# Nanobody design against a DUF7718 protein

The target is a DUF7718 domain-containing protein from Candidatus Hakubella thermalkaliphila, possibly a single domain of it. The site combines a stretch of strands with a helical surface.

Target sequence: MPTQEKWTNRLTHQDRIEVRITKRGKEVLHFSVQYLAEMAGDWKPIMRYDTAHGGPHMDISRPDGTAERRWLKISDPGVALNYAISDIQERWESYRAEYERGRRLK

Starting nanobody (VHH): QVQLQQSGGGLVQAGGSLRLSCAASGRTDSIFYMGWFRQAPGKEREFVGGIYVVFEGATYADSVRGRFTISRDDAKATVYLQMNSLKPEDTAVYYCATSTRFSGSFRPGNFDIWGQGTQVTVSS

The predicted pose of the binder on its target:
Amino acid sequence: MPTQEKWTNRLTHQDRIEVRITKRGKEVLHFSVQYLAEMAGDWKPIMRYDTAHGGPHMDISRPDGTAERRWLKISDPGVALNYAISDIQERWESYRAEYERGRRLK
Amino acid sequence: QVQLQQSGGGLVQAGGSLRLSCAASGRTDSIFYMGWFRQAPGKEREFVGGIYVVFEGATYADSVRGRFTISRDDAKATVYLQMNSLKPEDTAVYYCATSTRFSGSFRPGNFDIWGQGTQVTVSS
């Protein structure tokens, strides 16, 4: 029977990672890893890795409500999950900065 | 630290093909994305095409889409630019560049390390 795990990793008072994993034993079947930032009193989804729509991919959100999807070359969900968490832990400031830059450009 | 070594280039007739190479050395596991730029005499450096290391696909400038192809050999940490159907207006110094940061656009200011440049000249 698949099981679900959920947790939140707070990066700062205004930045967090939300993780959802579906597993069978030790095997990762599906995941969602989302970086959110608080801006002007609201939590904004900045970007997300997940396995919906046929495989591991990243969606990067823009302030105008659009998003860009990029497919990972990594096909194994467990390997992709570890990469997704590490990527956000390393690069969240640049994801935030890019989103904030898009707000200034309208 | 990362170093970039470019090779390829030269003189070719219009309609011809060239393949440029950009080999990375040093801390190549820190590279997040790589890009190709070009600069013609008297003009600003412009984006040609780019890739993210772990994502599928490449992005190209409209002026080269369908004619140029970027590929990567992960084992050699090397990126290639295959240039087909070359035109005189493709004449420029071509640069490869890398970044360890995320950016939604391939602006020159988003790149930390640059190759030395390779001249491409396309004669009519």

Both chains are numbered sequentially, without an antibody numbering scheme. The target's strands supply Tyr49, Met58, Ile60, Arg70, Trp71 and Leu72, followed by Lys73 in a loop. Its helices supply Tyr83, Asp87, Arg91, Ser94, Tyr95, Glu98 and Arg101. The starting binder meets the strands mainly through CDR2, and the helices through CDR1 and CDR3.

All structures here are predictions, and every effect on binding is computed from them rather than measured. Each variant is made from the best design so far, the incumbent, and compared with it.

## 1. G104H

G104H, in CDR3, is a far poorer predicted binder than the starting design. The original glycine hydrogen-bonds through its backbone to target Glu98, whereas with histidine the nanobody cannot be placed reliably. There may be too little room for a ring at this point in the loop.

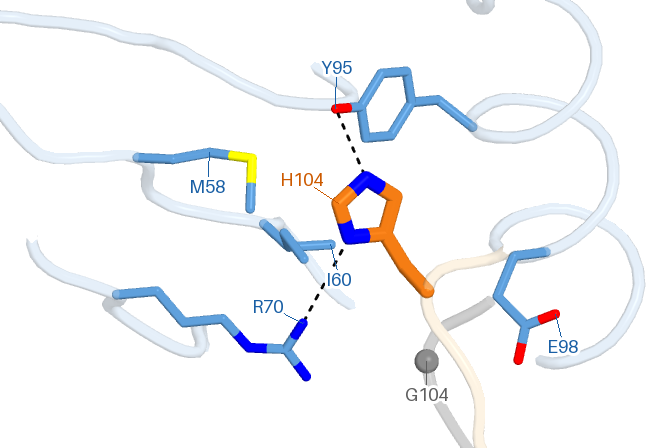
G104H near target Met58, Ile60, Arg70, Tyr95 and Glu98, with the old side chain in gray, the new one in orange and target residues in blue. The close-ups each come from a single predicted structure, whose polar contacts are dashed; some don't hold up in repeat predictions, and the text doesn't count them.

## 2. R101P

The CDR3 mutation R101P also gives a far poorer predicted binder. Binder Arg101 only grazes target Arg91 and Ser94, yet replacing it leaves no dependable model of the complex. Proline restricts the backbone and removes its amide hydrogen, so the cost plausibly lies in the shape of the loop.

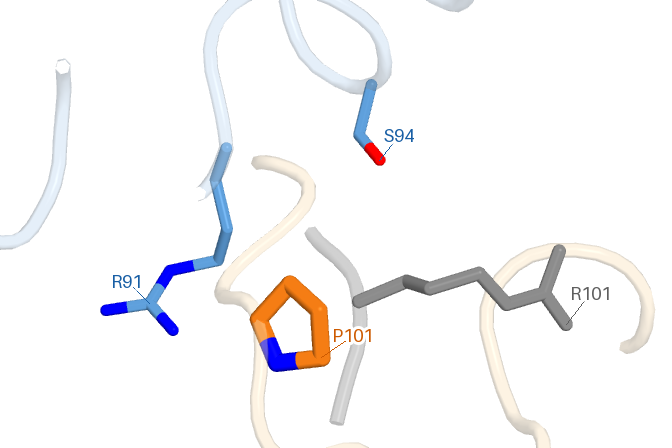
R101P beside target Arg91 and Ser94.

## 3. F102Y

With F102Y in CDR3, the nanobody is a better predicted binder and becomes the incumbent. Phe102 rests against target Ile60, Tyr95 and Glu98 and makes a backbone hydrogen bond to Ser94. Tyrosine keeps all of this and adds packing against Ser94.

Elsewhere, binder Ser30 gains a backbone hydrogen bond to target Arg91, and binder Arg107 no longer sits close to the like-charged target Arg101. A ring with a polar tip probably suits this partly hydrophobic, partly polar patch.

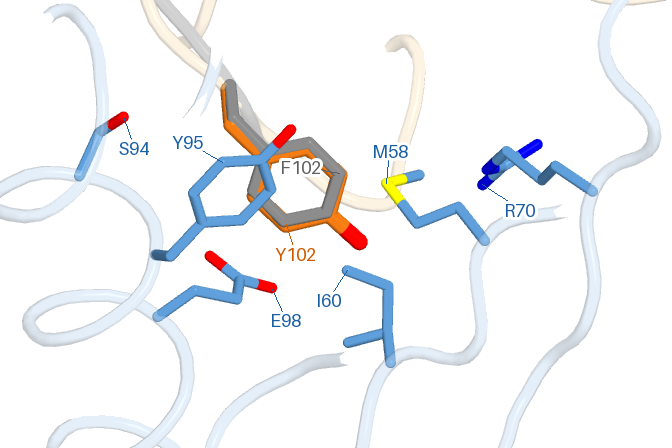
F102Y among target Met58, Ile60, Arg70, Ser94, Tyr95 and Glu98.

## 4. E56D/T100S

E56D/T100S, spanning CDR2 and CDR3, is a much poorer predicted binder. In the incumbent, Glu56 pairs backbone to backbone with target Trp71 and packs against Trp71 and Lys73, while the backbone of binder Thr100 hydrogen-bonds to target Arg91. The variant has no trustworthy pose. Aspartate keeps the charge but may be too short to keep the packing, although neither mutation is tested alone.

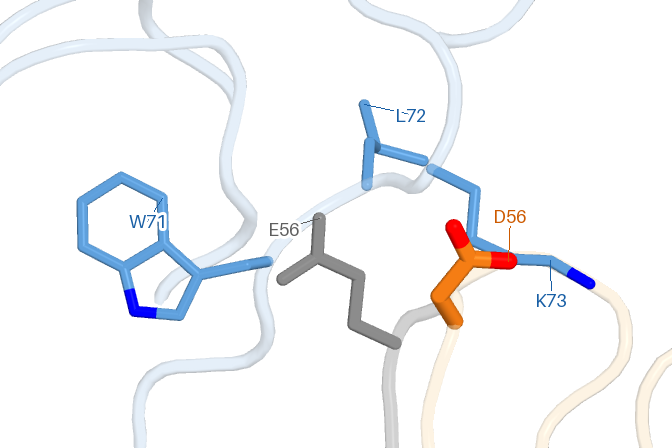
E56D near target Trp71, Leu72 and Lys73, with the variant overlaid on the earlier design's pose.

## 5. G104R

Placing arginine in CDR3 with G104R yields a far poorer predicted binder. Gly104 only brushes target Glu98 in the incumbent, and although arginine could in principle pair with that acid, no convincing complex emerges. Together with the histidine result, this suggests that the position tolerates bulk badly.

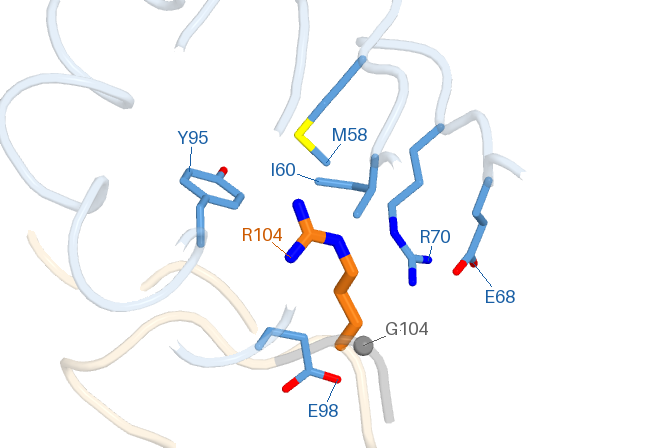
G104R, overlaid on the earlier design's pose, near target Met58, Ile60, Glu68, Arg70, Tyr95 and Glu98.

## 6. G104D

G104D is about as good a predicted binder as the incumbent, which stays in place. Where glycine has only a glancing contact with target Glu98, aspartate forms a salt bridge with target Arg101 but also brings its negative charge near Glu98. The smaller side chain seems to fit, with attraction and repulsion perhaps cancelling.

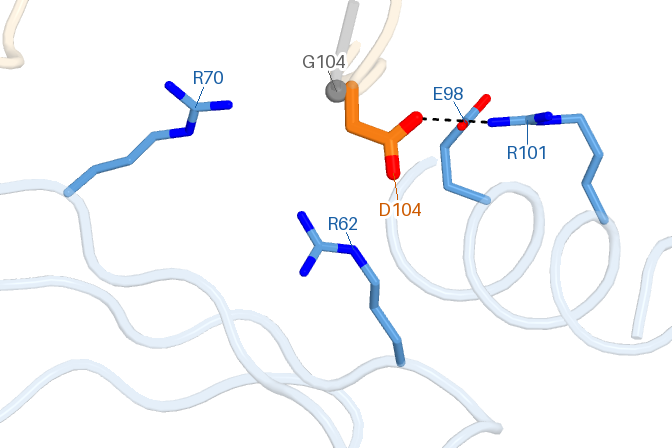
G104D with target Arg62, Arg70, Glu98 and Arg101.

## 7. V54N

In CDR2, V54N makes a better predicted binder and is carried forward alongside F102Y. Val54 packs against target Leu72 and Tyr83 and shares a backbone-to-backbone hydrogen bond with Lys73. Asparagine gives up the Leu72 contact but keeps the other two, and the neighbouring binder Phe55 now reaches target Tyr83. The benefit may come from this added aromatic packing, since asparagine makes no new hydrogen bond of its own.

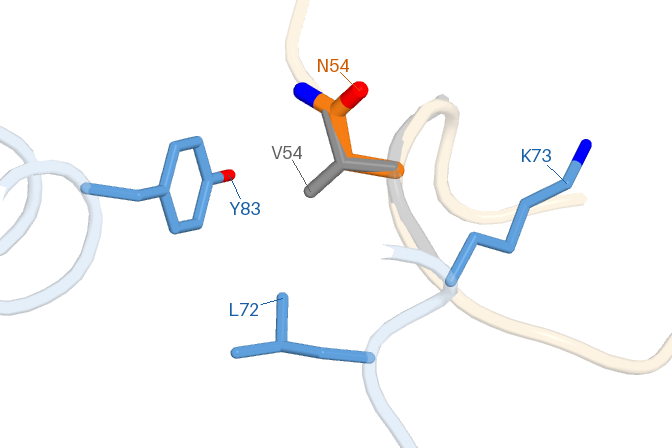
V54N beside target Leu72, Lys73 and Tyr83.

## 8. N54D

As a predicted binder, the N54D variant is roughly level with the incumbent, so Asn54 stays. Aspartate retains the backbone bond to target Lys73 and the packing against Tyr83, and adds a hydrogen bond to that tyrosine. Binder Val53 also gains a backbone bond to target Lys73, while framework Arg72 is no longer close to that lysine's positive charge. These changes look favorable, and the contacts do not explain why they bring no gain.

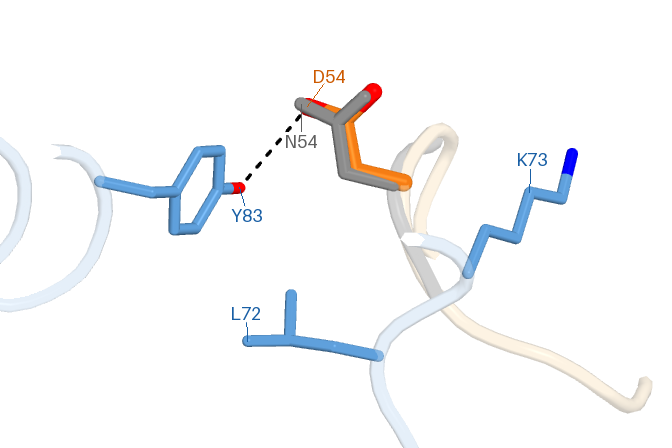
N54D beside target Leu72, Lys73 and Tyr83.

## 9. Y52R

Y52R, in CDR2, is a far poorer predicted binder. Tyr52 lies against target Arg70, and arginine keeps that contact at the price of putting two positive charges together. Binder Phe55 loses its packing with target Trp71 and Tyr83, and binder Glu56 its packing with target Lys73, although framework Arg72 now touches that lysine. Charge repulsion probably unsettles the adjoining part of CDR2.

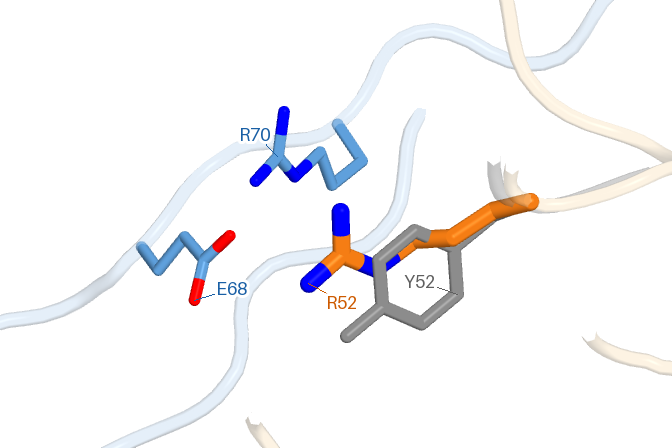
Y52R near target Glu68 and Arg70.

## 10. F32H

The CDR1 mutation F32H produces a poorer predicted binder. Like phenylalanine, histidine packs against target Arg91, and it adds a hydrogen bond there. Binder Tyr52 and Ser105 gain hydrogen bonds to target Arg70 and Glu98 respectively, and binder Arg107 settles against target Arg101.

However, binder Thr100 loses its backbone bond to target Arg91, and binder Tyr102 comes away from target Ile60. The new polar contacts apparently do not make up for disturbing these CDR3 anchors.

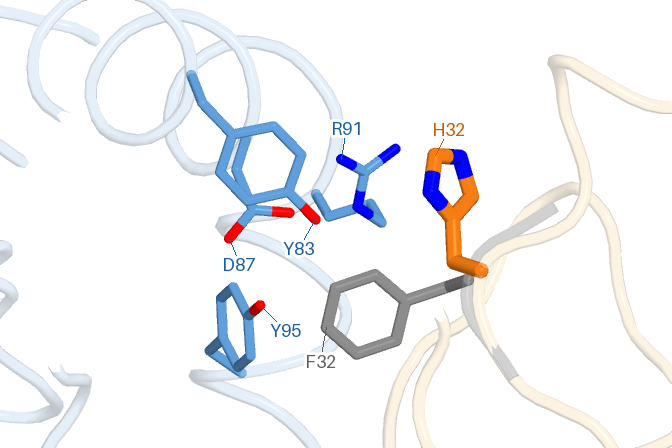
F32H among target Tyr83, Asp87, Arg91 and Tyr95.

## 11. Y52F/Y102H

Changing CDR2 and CDR3 together, Y52F/Y102H is a much poorer predicted binder. Phe52 still rests on target Arg70. His102, though, hardly reaches target Ser94, where tyrosine has a backbone bond and packing across Ile60, Ser94, Tyr95 and Glu98. New contacts elsewhere, including a salt bridge from binder Arg107 to target Glu98, do not compensate. The losses point to position 102, but the pair does not isolate it.

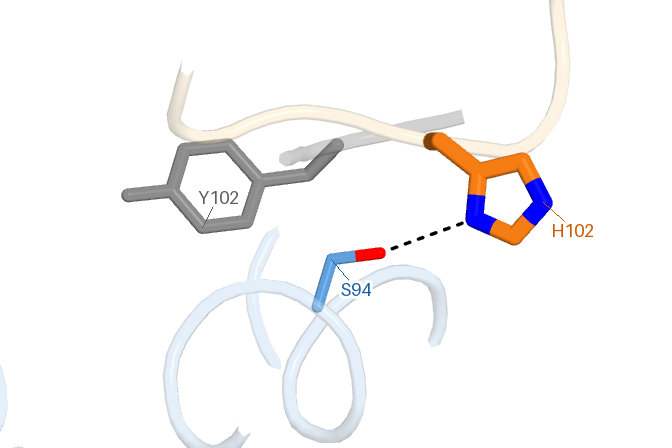
Y102H near target Ser94, with the old binder overlaid on the new pose.

## 12. F32L

With F32L in CDR1, the design is a poorer predicted binder. Leucine packs against target Arg91 just as phenylalanine does, so the contacts alone do not account for the drop. One possibility is that a broad phenyl face suits arginine's flat, charged group better than either a branched chain or histidine's smaller polar ring.

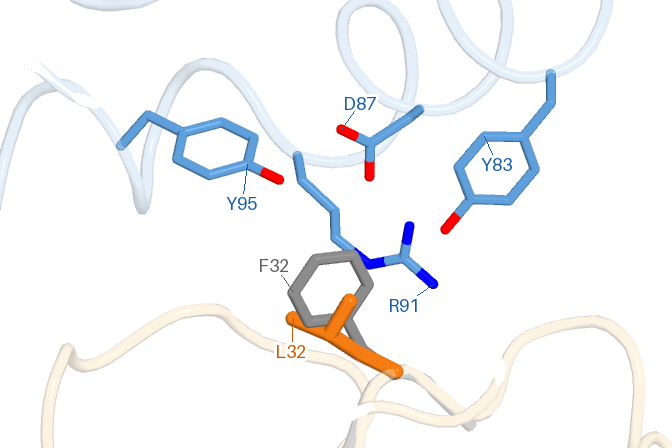
F32L among target Tyr83, Asp87, Arg91 and Tyr95.

## 13. Y52P/Y102L

Y52P/Y102L gives a far poorer predicted binder. It replaces both the CDR2 ring on target Arg70 and the CDR3 ring on target Ile60, Ser94, Tyr95 and Glu98, and the resulting pose is too uncertain to read. Proline may distort CDR2, leucine may cover the CDR3 patch inadequately, or both.

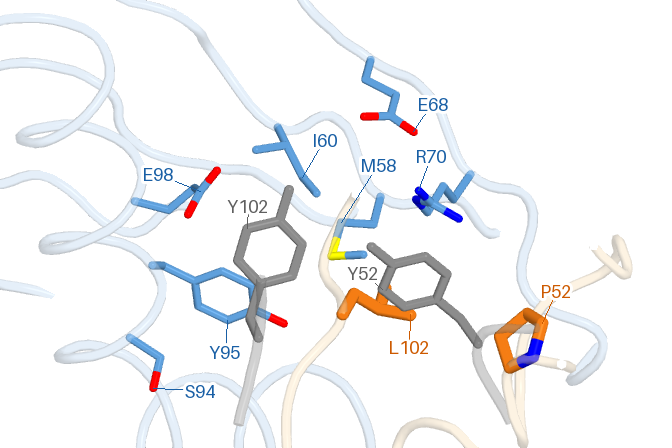
Y52P/Y102L with target Met58, Ile60, Glu68, Arg70, Ser94, Tyr95 and Glu98.

## 14. F32G/T100L

The F32G/T100L variant, altered in CDR1 and CDR3, is a far poorer predicted binder. Both original residues engage target Arg91, Phe32 by packing and Thr100 through its backbone. After the change, the nanobody has no reliable placement. Removing the ring and enlarging the residue at 100 could each disrupt the fit around that arginine, and their effects cannot be separated.

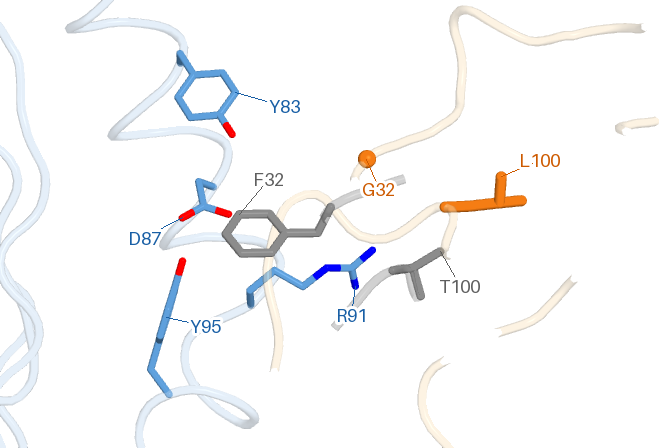
F32G/T100L near target Tyr83, Asp87, Arg91 and Tyr95.

## 15. F32V/Y102N

Replacing two aromatic residues with F32V/Y102N makes a poorer predicted binder. Val32 still touches target Arg91, while Asn102 hydrogen-bonds to target Ser94 but loses tyrosine's broad packing. Binder Thr100 also loses its backbone bond to target Arg91.

In return, binder Ser103 packs against target Tyr95, and binder Tyr52 and Ser105 hydrogen-bond to target Arg70 and Glu98 respectively. These contacts may soften the loss, which cannot be assigned to either mutation alone.

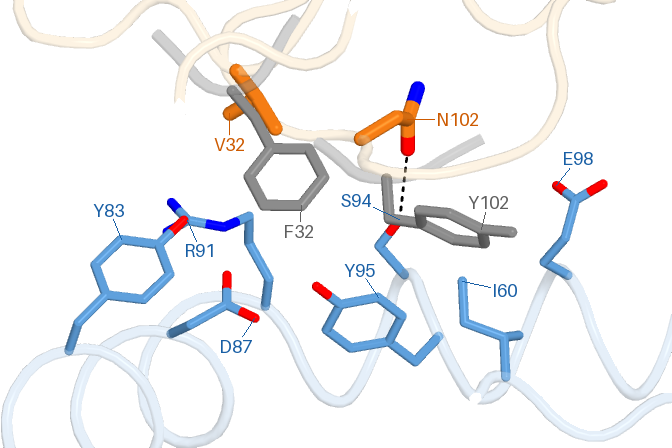
F32V/Y102N with target Ile60, Tyr83, Asp87, Arg91, Ser94, Tyr95 and Glu98.

## 16. Y52L/T100S

Y52L/T100S, spanning CDR2 and CDR3, is a better predicted binder, and both mutations join the incumbent. Leu52 takes over tyrosine's packing against target Arg70, and Ser100 keeps threonine's backbone bond to target Arg91. The unchanged contacts reveal neither the reason for the gain nor which mutation supplies it.

Position 52 evidently can do without a ring. Serine's acceptance at 100 also makes E56D the likelier cause of the drop in variant 4, although the backgrounds differ.

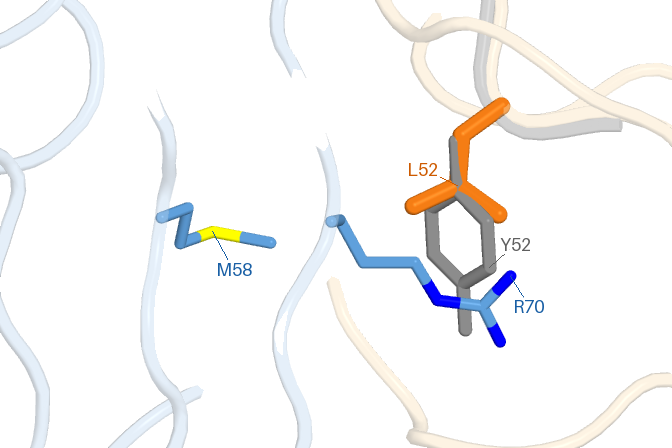
Y52L beside target Met58 and Arg70.

## 17. G104D/G109S

The CDR3 pair G104D/G109S is a poorer predicted binder and is not kept. Neither glycine contacts the target consistently in the incumbent, and nor does the new Ser109. Asp104 makes a backbone hydrogen bond to target Glu98 but sits near its negative charge, this time without the salt bridge to target Arg101. Uncompensated repulsion could be responsible, as could an effect of Ser109 on the loop's shape.

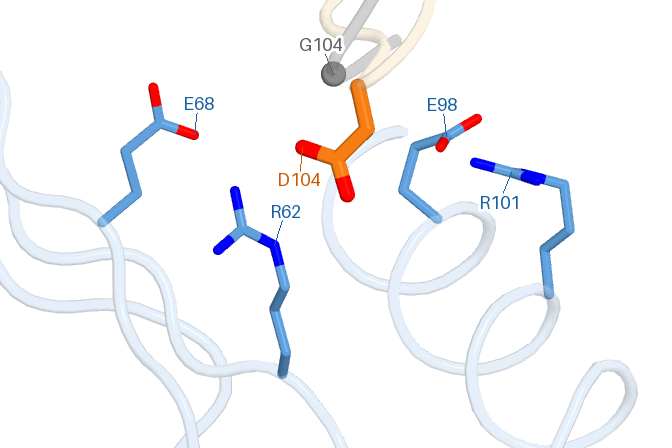
G104D with target Arg62, Glu68, Glu98 and Arg101.

## The final design

The best design is variant 16, which carries Y52L/V54N/T100S/F102Y. It is a far better predicted binder than the starting nanobody, and its interface is modelled with confidence.

Final sequence: QVQLQQSGGGLVQAGGSLRLSCAASGRTDSIFYMGWFRQAPGKEREFVGGILVNFEGATYADSVRGRFTISRDDAKATVYLQMNSLKPEDTAVYYCATSSRYSGSFRPGNFDIWGQGTQVTVSS

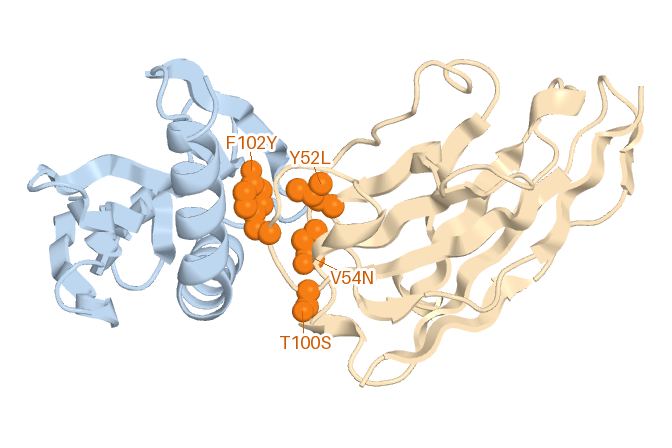
The whole final complex, with the target in pale blue, the binder in pale orange and the side chains that differ from the start as orange spheres.

## What this target wants from a binder

Along the strands, the predictions favor a CDR2 that pairs backbone to backbone with the target, binder Asn54 with Lys73 and binder Glu56 with Trp71. Between them, binder Phe55 spreads its ring across target Tyr49, Met58, Arg70, Trp71, Leu72 and Tyr83, and framework Asp74 forms a salt bridge with target Lys73. Neither of those two binder residues is mutated, so their importance is inferred from contacts. Position 54 does well with asparagine or aspartate, and position 52 with an uncharged side chain, such as leucine, against target Arg70.

On the helices, the predictions favor phenylalanine at binder position 32 against target Arg91, supported by backbone hydrogen bonds from binder Ser30 and a small serine or threonine at 100. Tyrosine is the best residue tried at 102, where it spans target Ile60, Ser94, Tyr95 and Glu98. Position 104 is best left as glycine, with aspartate neutral at most.

The predictions disfavor arginine at binder position 52, proline at 101, bulky residues at 104 and replacement of Phe32. Shortening Glu56, putting proline at 52 and removing the six-membered ring at 102 also look risky, though that evidence comes only from paired mutations. Extra hydrogen bonds and salt bridges do not by themselves improve predicted binding here, especially when they come at the expense of existing packing.